The target is an ABM domain-containing protein from leotiomyceta.

Target sequence: MKMMLPFPKIPTFVHYELVPSGSGVAQKMSEEVAIVAIIQPAPGKLDRVRELFKAGLEYMQANEPETLEFSIYEEHGEAGVKLFMVERYASQAAMHKHESSDNYKAFFKTMMDEEILAGPPTISKGKYWLALRR

Starting minibinder: RPLTPDERLLEDFKAKYARLARPVPGDSPGTRERRKELREVILVFIPDLFPEEVYEAAKAELEAIE

Backbone model:
């Protein structure tokens, strides 16, 4: 009779990097912070939301070198479209700088004035525990 | 003294919230629900945009309107 396999296959994905002492790369990665935000546009507002986010990305590209990732994807479902912002900042200070910018505040005021959202957004902030990046 | 941009933005949010909270005779249930959704949006925006000492005071003020 046969066999019991010893351990299950364990995927190896760790953001682990043996970096020489004094390397700014390893320290910067350990300081990185993340936001995941989810919004749903109100009926008829999807194209307007896309315009606003495109303008925001152009601003960040020109002005925020420490905003390391701002990826936006769309989930298309039976109830409509949800937009997911996947954000990565070099540090807590970089995230604060992004959130304190005139551009960020103007974006939220526009969303309020034009009544863009179907309901309150979800906003989740944290630090990376593990990552596999290529 | 003139308001800072942050103080002005907060006042704009508070004013919008108050307008959304006032009953409007003849509003449908759907219109009332939409106004509630928009008020809930504002309550999430405030802690994201303002430091804790500012947003705690603002939240208390807005809850008193309700």
């Amino acid at each position: 009779m046969k066999m019991m396999l010893p351990f299950p296959k364990i995927p190896t994905f760790v953001h682990y990097e043996l970096v020489p002492s004094g390397s700014g790369v390893a320290q910067k990665m350990s300081e990185e912070v993340a936001i995941v935000a989810i919004i749903q546009p109100a009926p008829g507002k999807l194209d307007r939301v896309r315009e606003l986010f495109k303008a925001g990305l152009e601003y960040m590209q020109a002005n925020e070198p420490e905003t390391l990732e701002f990826s936006i994807y769309e989930e298309h479902g039976e109830a409509g479209v949800k937009l997911f912002m996947v954000e990565r900042y070099a540090s807590q200070a970089a995230m604060h700088k992004h959130e304190s910018s005139d551009n960020y505040k103007a974006f939220f005021k526009t969303m309020m004035d034009e009544e863009i959202l179907a309901g309150p957004p979800t906003i989740s902030k944290g630090k990376y525990w593990l990552a596999l990046r290529r | 003294r003139p308001l800072t941009p942050d103080e002005r933005l907060l006042e704009d949010f508070k004013a919008k919230y108050a307008r959304l909270a006032r009953p409007v005779p003849g509003d449908s249930p759907g219109t009332r629900e939409r106004r509630k959704e928009l008020r809930e949006v504002i309550l999430v925006f405030i802690p994201d945009l303002f430091p804790e000492e500012v947003y705690e005071a603002a939240k208390a003020e807005l809850e008193a309107i309700e």

Nothing here is measured experimentally: structures and binding effects alike are computational predictions.

## D6E+E40W

With D6E+E40W, the binder is predicted to hold the target far more loosely. In the starting design, binder Asp6 on helix 1 forms a salt bridge with target Lys105, and Glu40 on helix 2 rests against target Pro120. The mutant cannot be placed reliably on the target, so its contacts offer no explanation. The start remains the running best.

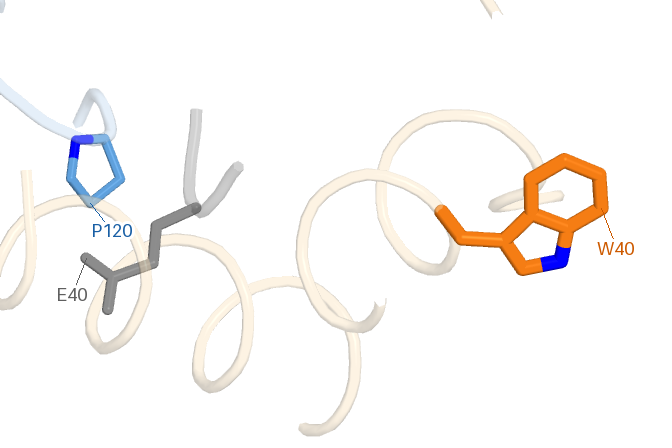
E40W near target Pro120, overlaid on the starting pose, with the old side chain gray, the new one orange and the target blue. Each close-up shows one of several predicted models, with close polar atoms joined by dashes; the text counts only contacts that most of the models share.

## E37Q+L49F

Following E37Q+L49F, the modelled complex is far less stable. Both sit on binder helix 2, where position 37 only grazes the target. Phe49 meets the same target residues as leucine did (Tyr104, Lys105 and Phe108), but binder Phe45 loses target Met111. The larger ring may disturb nearby packing, though its effect is not isolated.

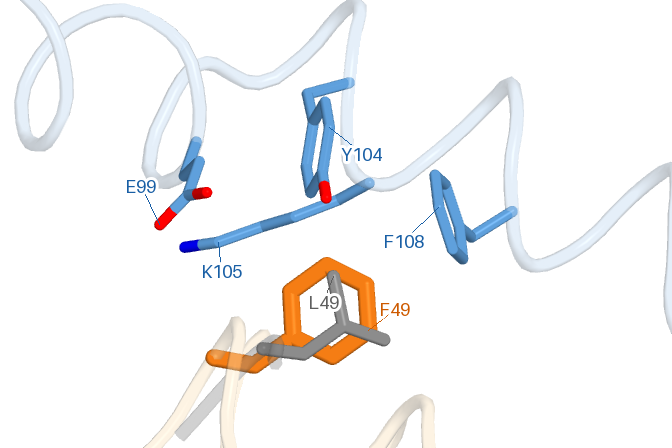
L49F beside target Glu99, Tyr104, Lys105 and Phe108.

## L9G+D12P

L9G+D12P sharply reduces predicted affinity. On binder helix 1, Leu9 lies against target Lys105 and Lys109, while Asp12 pairs with the charge of the latter. The mutant has no dependable pose. Glycine and proline both tend to destabilize helices, so the damage may reach beyond these contacts.

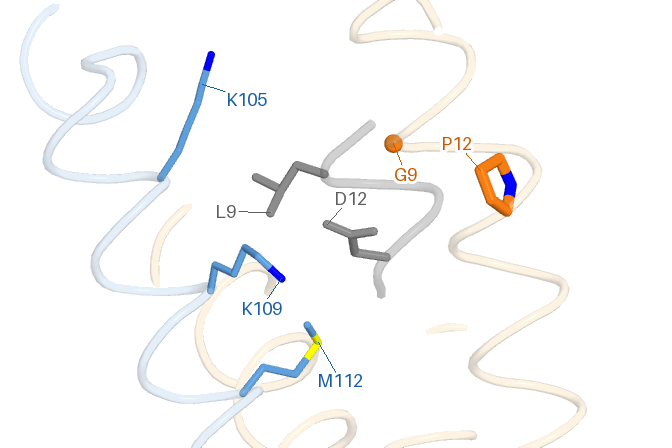
L9G+D12P overlaid on the starting pose, with target Lys105, Lys109 and Met112.

## P47K

After P47K, predicted binding moves upward, making this mutant the running best. Neither residue at binder position 47 keeps a lasting contact with the target. Elsewhere, binder Phe13 gains target Lys109, binder Arg34 adds a hydrogen bond to the backbone of target Ala118, and binder Leu49 loses target Lys105. Removing a proline may let helix 2 settle more favorably.

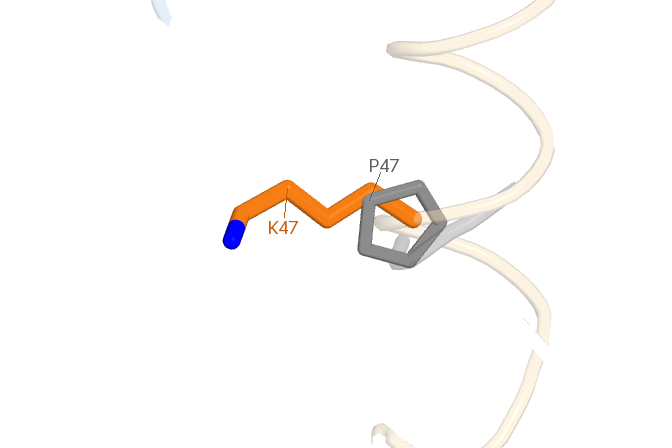
P47K, with no target residue close enough to draw.

## L20I

For L20I, the computed call is no real difference, so the running best stays. Leu20 on binder helix 1 only brushes target Glu115, and isoleucine makes no persistent contact. There appears to be little at stake in this peripheral swap.

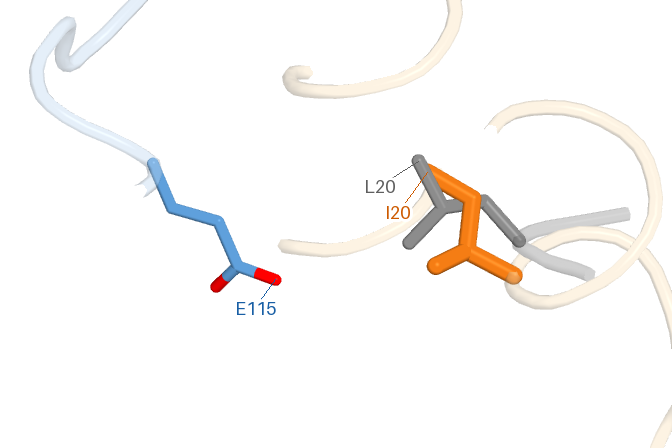
L20I near target Glu115.

## E37F+E40S

With E37F+E40S, the binder is expected to grip the target more loosely. Binder position 37 still only skims the target's Ala118 to Pro120 loop, and Ser40 keeps the contact with target Pro120. The contacts do not explain the decline.

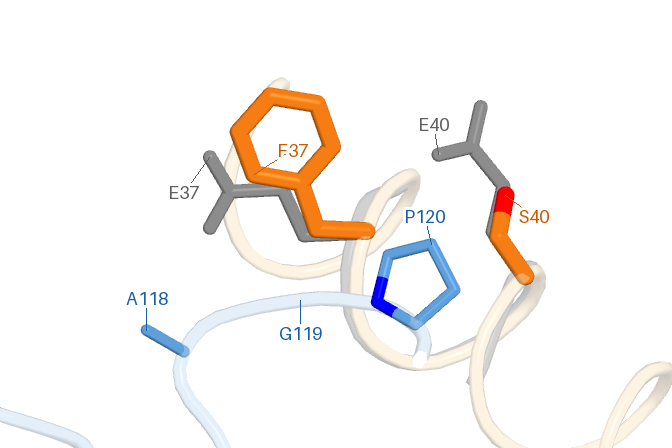
E37F+E40S beside target Ala118, Gly119 and Pro120.

## F13V

Following F13V, the predicted complex is less stable. Phe13 on binder helix 1 spans target Phe108, Lys109 and Met112, whereas valine reaches only Met112. Binder Phe45 also loses target Pro121. Valine is probably too short to cover this largely nonpolar face of the target helix.

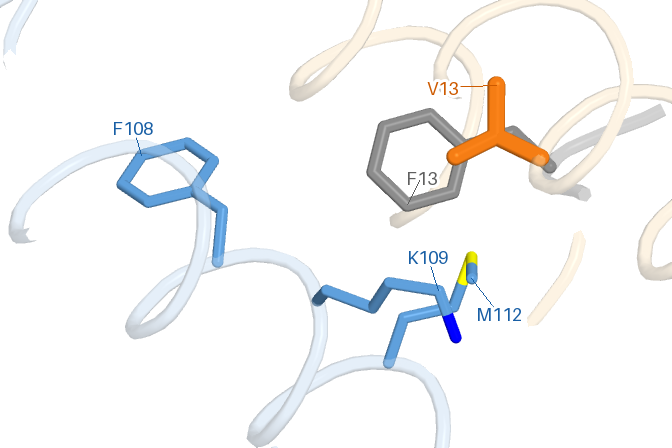
F13V with target Phe108, Lys109 and Met112.

## K16Y

K16Y is modelled as an affinity-reducing change. Lys16 on binder helix 1 leans on target Met112 and Glu115, forming a salt bridge with the glutamate. Tyrosine keeps both neighbors but offers a hydrogen bond in place of the bridge, suggesting that the positive charge matters.

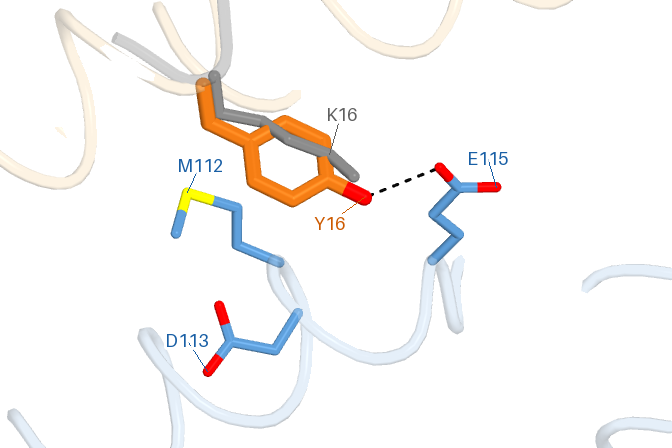
K16Y with target Met112, Asp113 and Glu115.

## F13S+V41L

After F13S+V41L, computed binding falls far below the running best. Binder Ser13 retains only target Met112. On helix 2, Leu41 keeps target Leu117 but trades Gly119 and Pro120 for Pro121, while binder Phe45 loses target Leu117 and Pro121. Losing the ring probably hurts, as in F13V, and the larger leucine may also crowd Phe45.

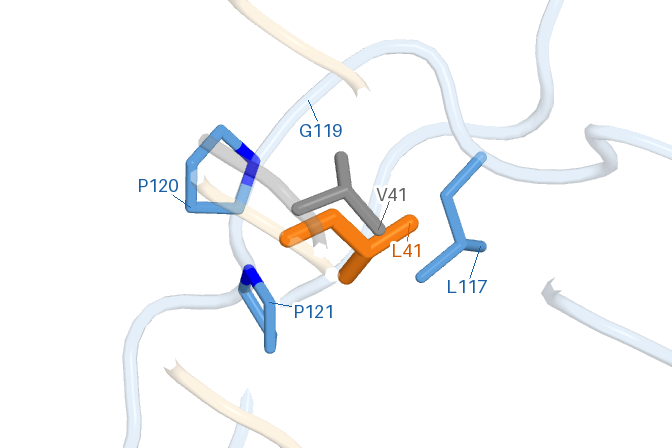
V41L against target Leu117, Gly119, Pro120 and Pro121.

## L49A

For L49A, the prediction is far worse binding. Binder Leu49 nestles against target Tyr104 and Phe108; alanine reaches neither and merely grazes target Lys105. Those aromatic rings seem to need a substantial hydrophobic partner.

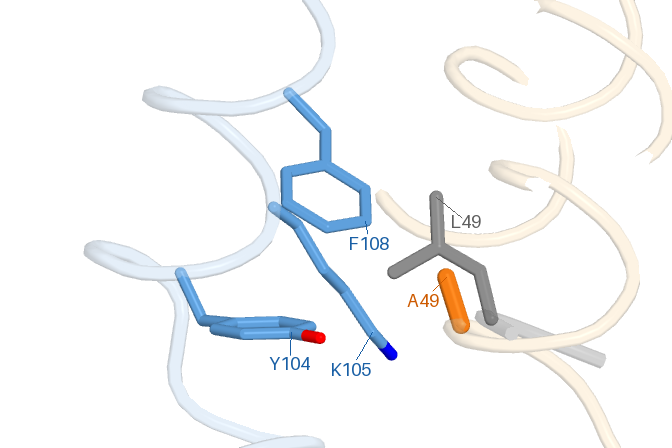
L49A with target Tyr104, Lys105 and Phe108.

## E37Q+D48Q

With E37Q+D48Q, the binder is predicted to hold the target more tightly, and both substitutions join P47K in the running best. Asp48 on binder helix 2 forms a salt bridge with target Lys125 but sits near the like charge of target Glu99. Glutamine gives up the bridge, hydrogen bonds to Glu99, and adds packing against target Tyr104 while keeping its hydrogen bond there.

Turning repulsion into a hydrogen bond is a plausible source of the gain, since binder Gln37 stays at the margin. Neither substitution is tested alone, however.

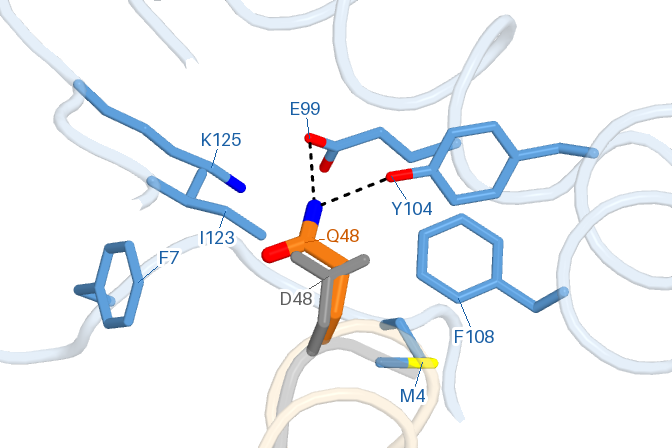
D48Q among target residues including Glu99, Tyr104, Phe108, Ile123 and Lys125.

## V41A+E56Q

Following V41A+E56Q, the modelled complex is about equally stable, and the running best stands. Binder Val41 sits against target Leu117, Gly119 and Pro120, while alanine hardly reaches that loop. Position 56, on binder helix 3, has no lasting target contact. Valine's packing looks dispensable, unless the two substitutions offset each other.

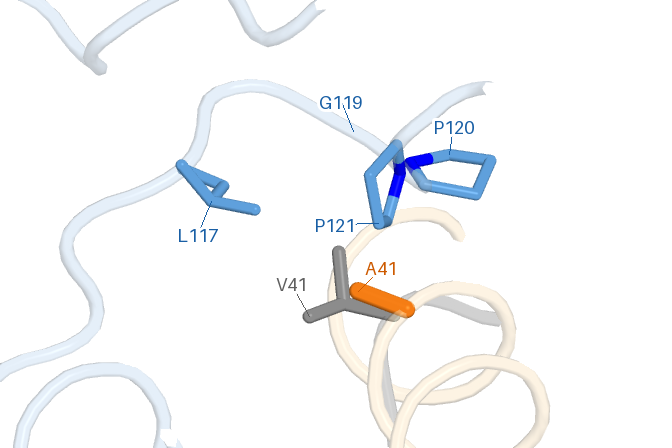
V41A beside target Leu117, Gly119, Pro120 and Pro121.

## V41A+A58S

V41A+A58S is roughly neutral for predicted affinity and is not kept. Binder Ala41 again only skims the target loop, and position 58 on helix 3 makes no steady contact either way. A similar result with a different partner supports the idea that position 41 tolerates a smaller side chain.

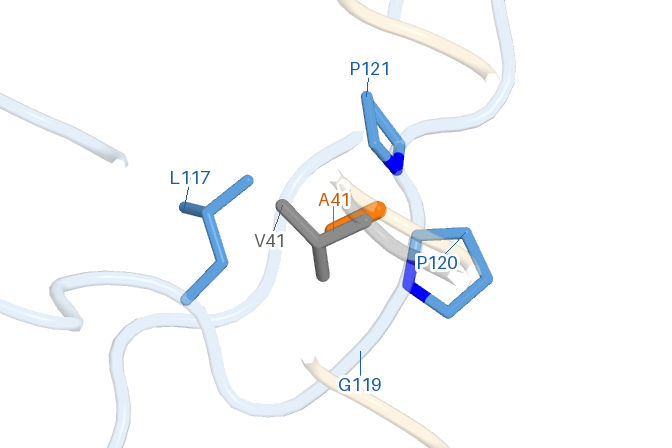
V41A with target Leu117, Gly119, Pro120 and Pro121.

## F13Y

After F13Y, predicted binding moves downward. Binder Tyr13 keeps target Met112 but loses Phe108 and Lys109. Binder Leu9 also parts from target Lys105 and Lys109, and binder Asp12 loses its salt bridge. The added hydroxyl may fit poorly here and shift helix 1.

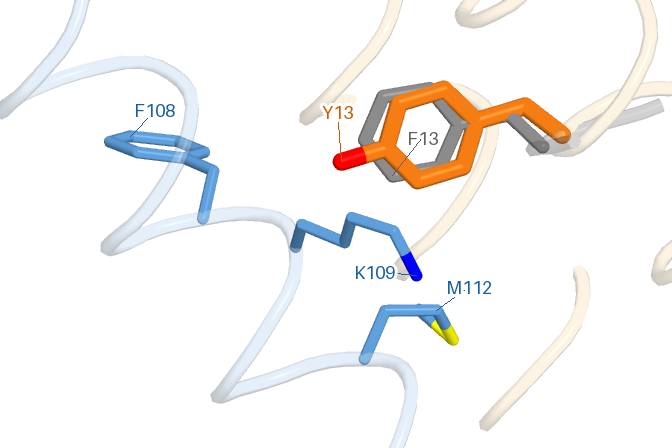
F13Y with target Phe108, Lys109 and Met112.

## L49F+F50L

For L49F+F50L, the computed call is far worse. Binder Phe49 keeps leucine's three target neighbors, and loop position 50 has no steady target contact, but binder Gln48 loses its hydrogen bond to target Glu99. Both mutants containing L49F fare badly, which suggests excess bulk, although each carries a second substitution.

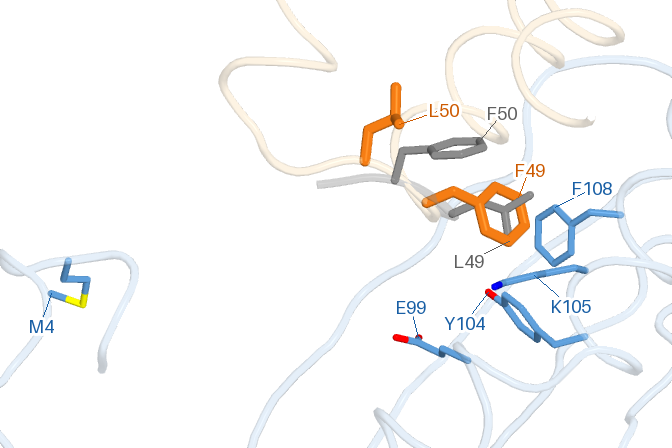
L49F+F50L with target Met4, Glu99, Tyr104, Lys105 and Phe108.

## E56Q

With E56Q alone, the binder is expected to bind much like the running best, which stays in place. Neither side chain engages the target from helix 3. This also makes it unlikely that E56Q was masking a cost of V41A.

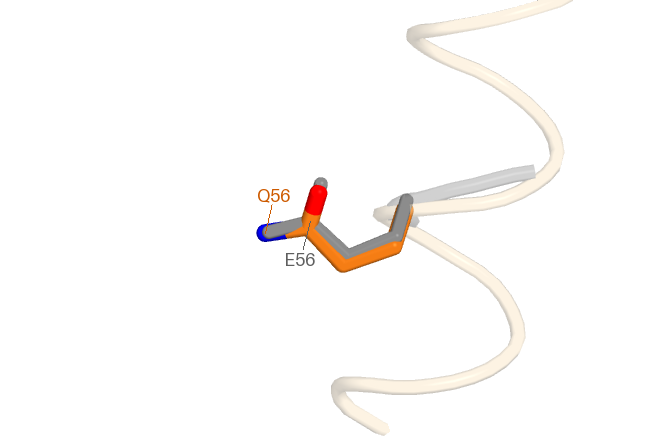
E56Q, with no target residue near enough to show.

## D6L

Following D6L, the predicted complex is less stable. Binder Leu6 still lies against target Lys105, but it cannot form aspartate's salt bridge. Nonpolar contact apparently does not make up for the lost charge pair.

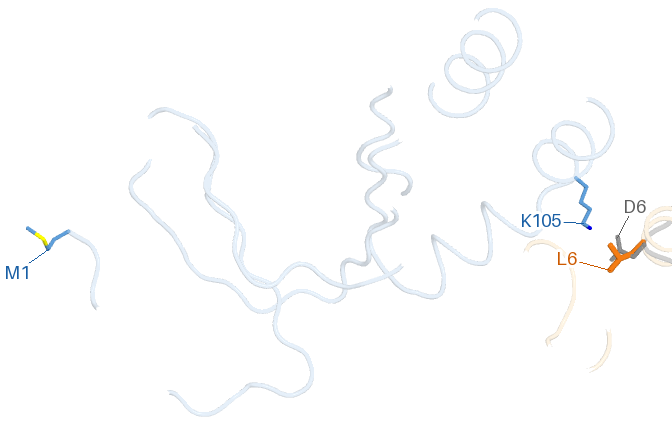
D6L with target Met1 and Lys105.

## The final design

The overall best carries E37Q+P47K+D48Q. It is predicted to bind far better than the start, with a confidently modelled interface.

Final sequence: RPLTPDERLLEDFKAKYARLARPVPGDSPGTRERRKQLREVILVFIKQLFPEEVYEAAKAELEAIE

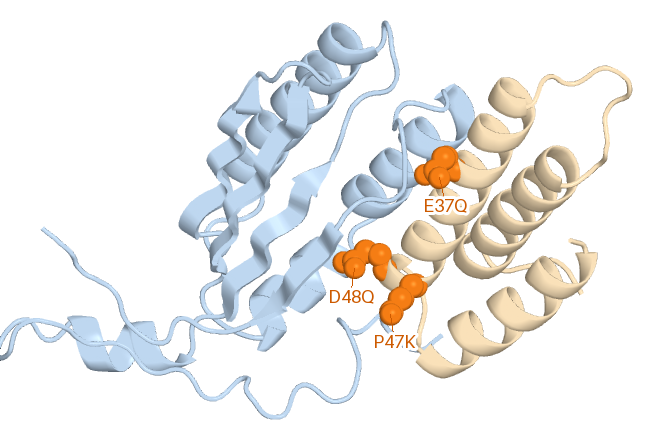
The final complex, with the target pale blue, the binder pale orange and the side chains that differ from the start as orange spheres.

## What this target wants

The predictions favor a closely fitted hydrophobic center. Binder Phe13 covers target Phe108 and Met112, and binder Leu49 meets target Tyr104 and Phe108. Binder Phe45 spans the target's helix and adjoining loop, though it is never substituted.

Around that center, they favor complementary charges: binder Asp6 and Asp12 opposite target Lys105 and Lys109, and binder Lys16 opposite target Glu115. Binder Arg34, also untested, hydrogen bonds to the target loop's backbone. Near target Glu99, a neutral hydrogen-bonding glutamine at binder position 48 appears preferable to aspartate, and lysine does better than proline at position 47.

The predictions argue against shrinking binder positions 13 or 49, adding a hydroxyl to Phe13, giving up the salt bridges at 6 and 16, and probably against an aromatic ring at 49 or helix-breaking residues in helix 1. The modest changes Ile20, Ala41, Gln56 and Ser58 in the binder appear tolerated, but bring no predicted gain.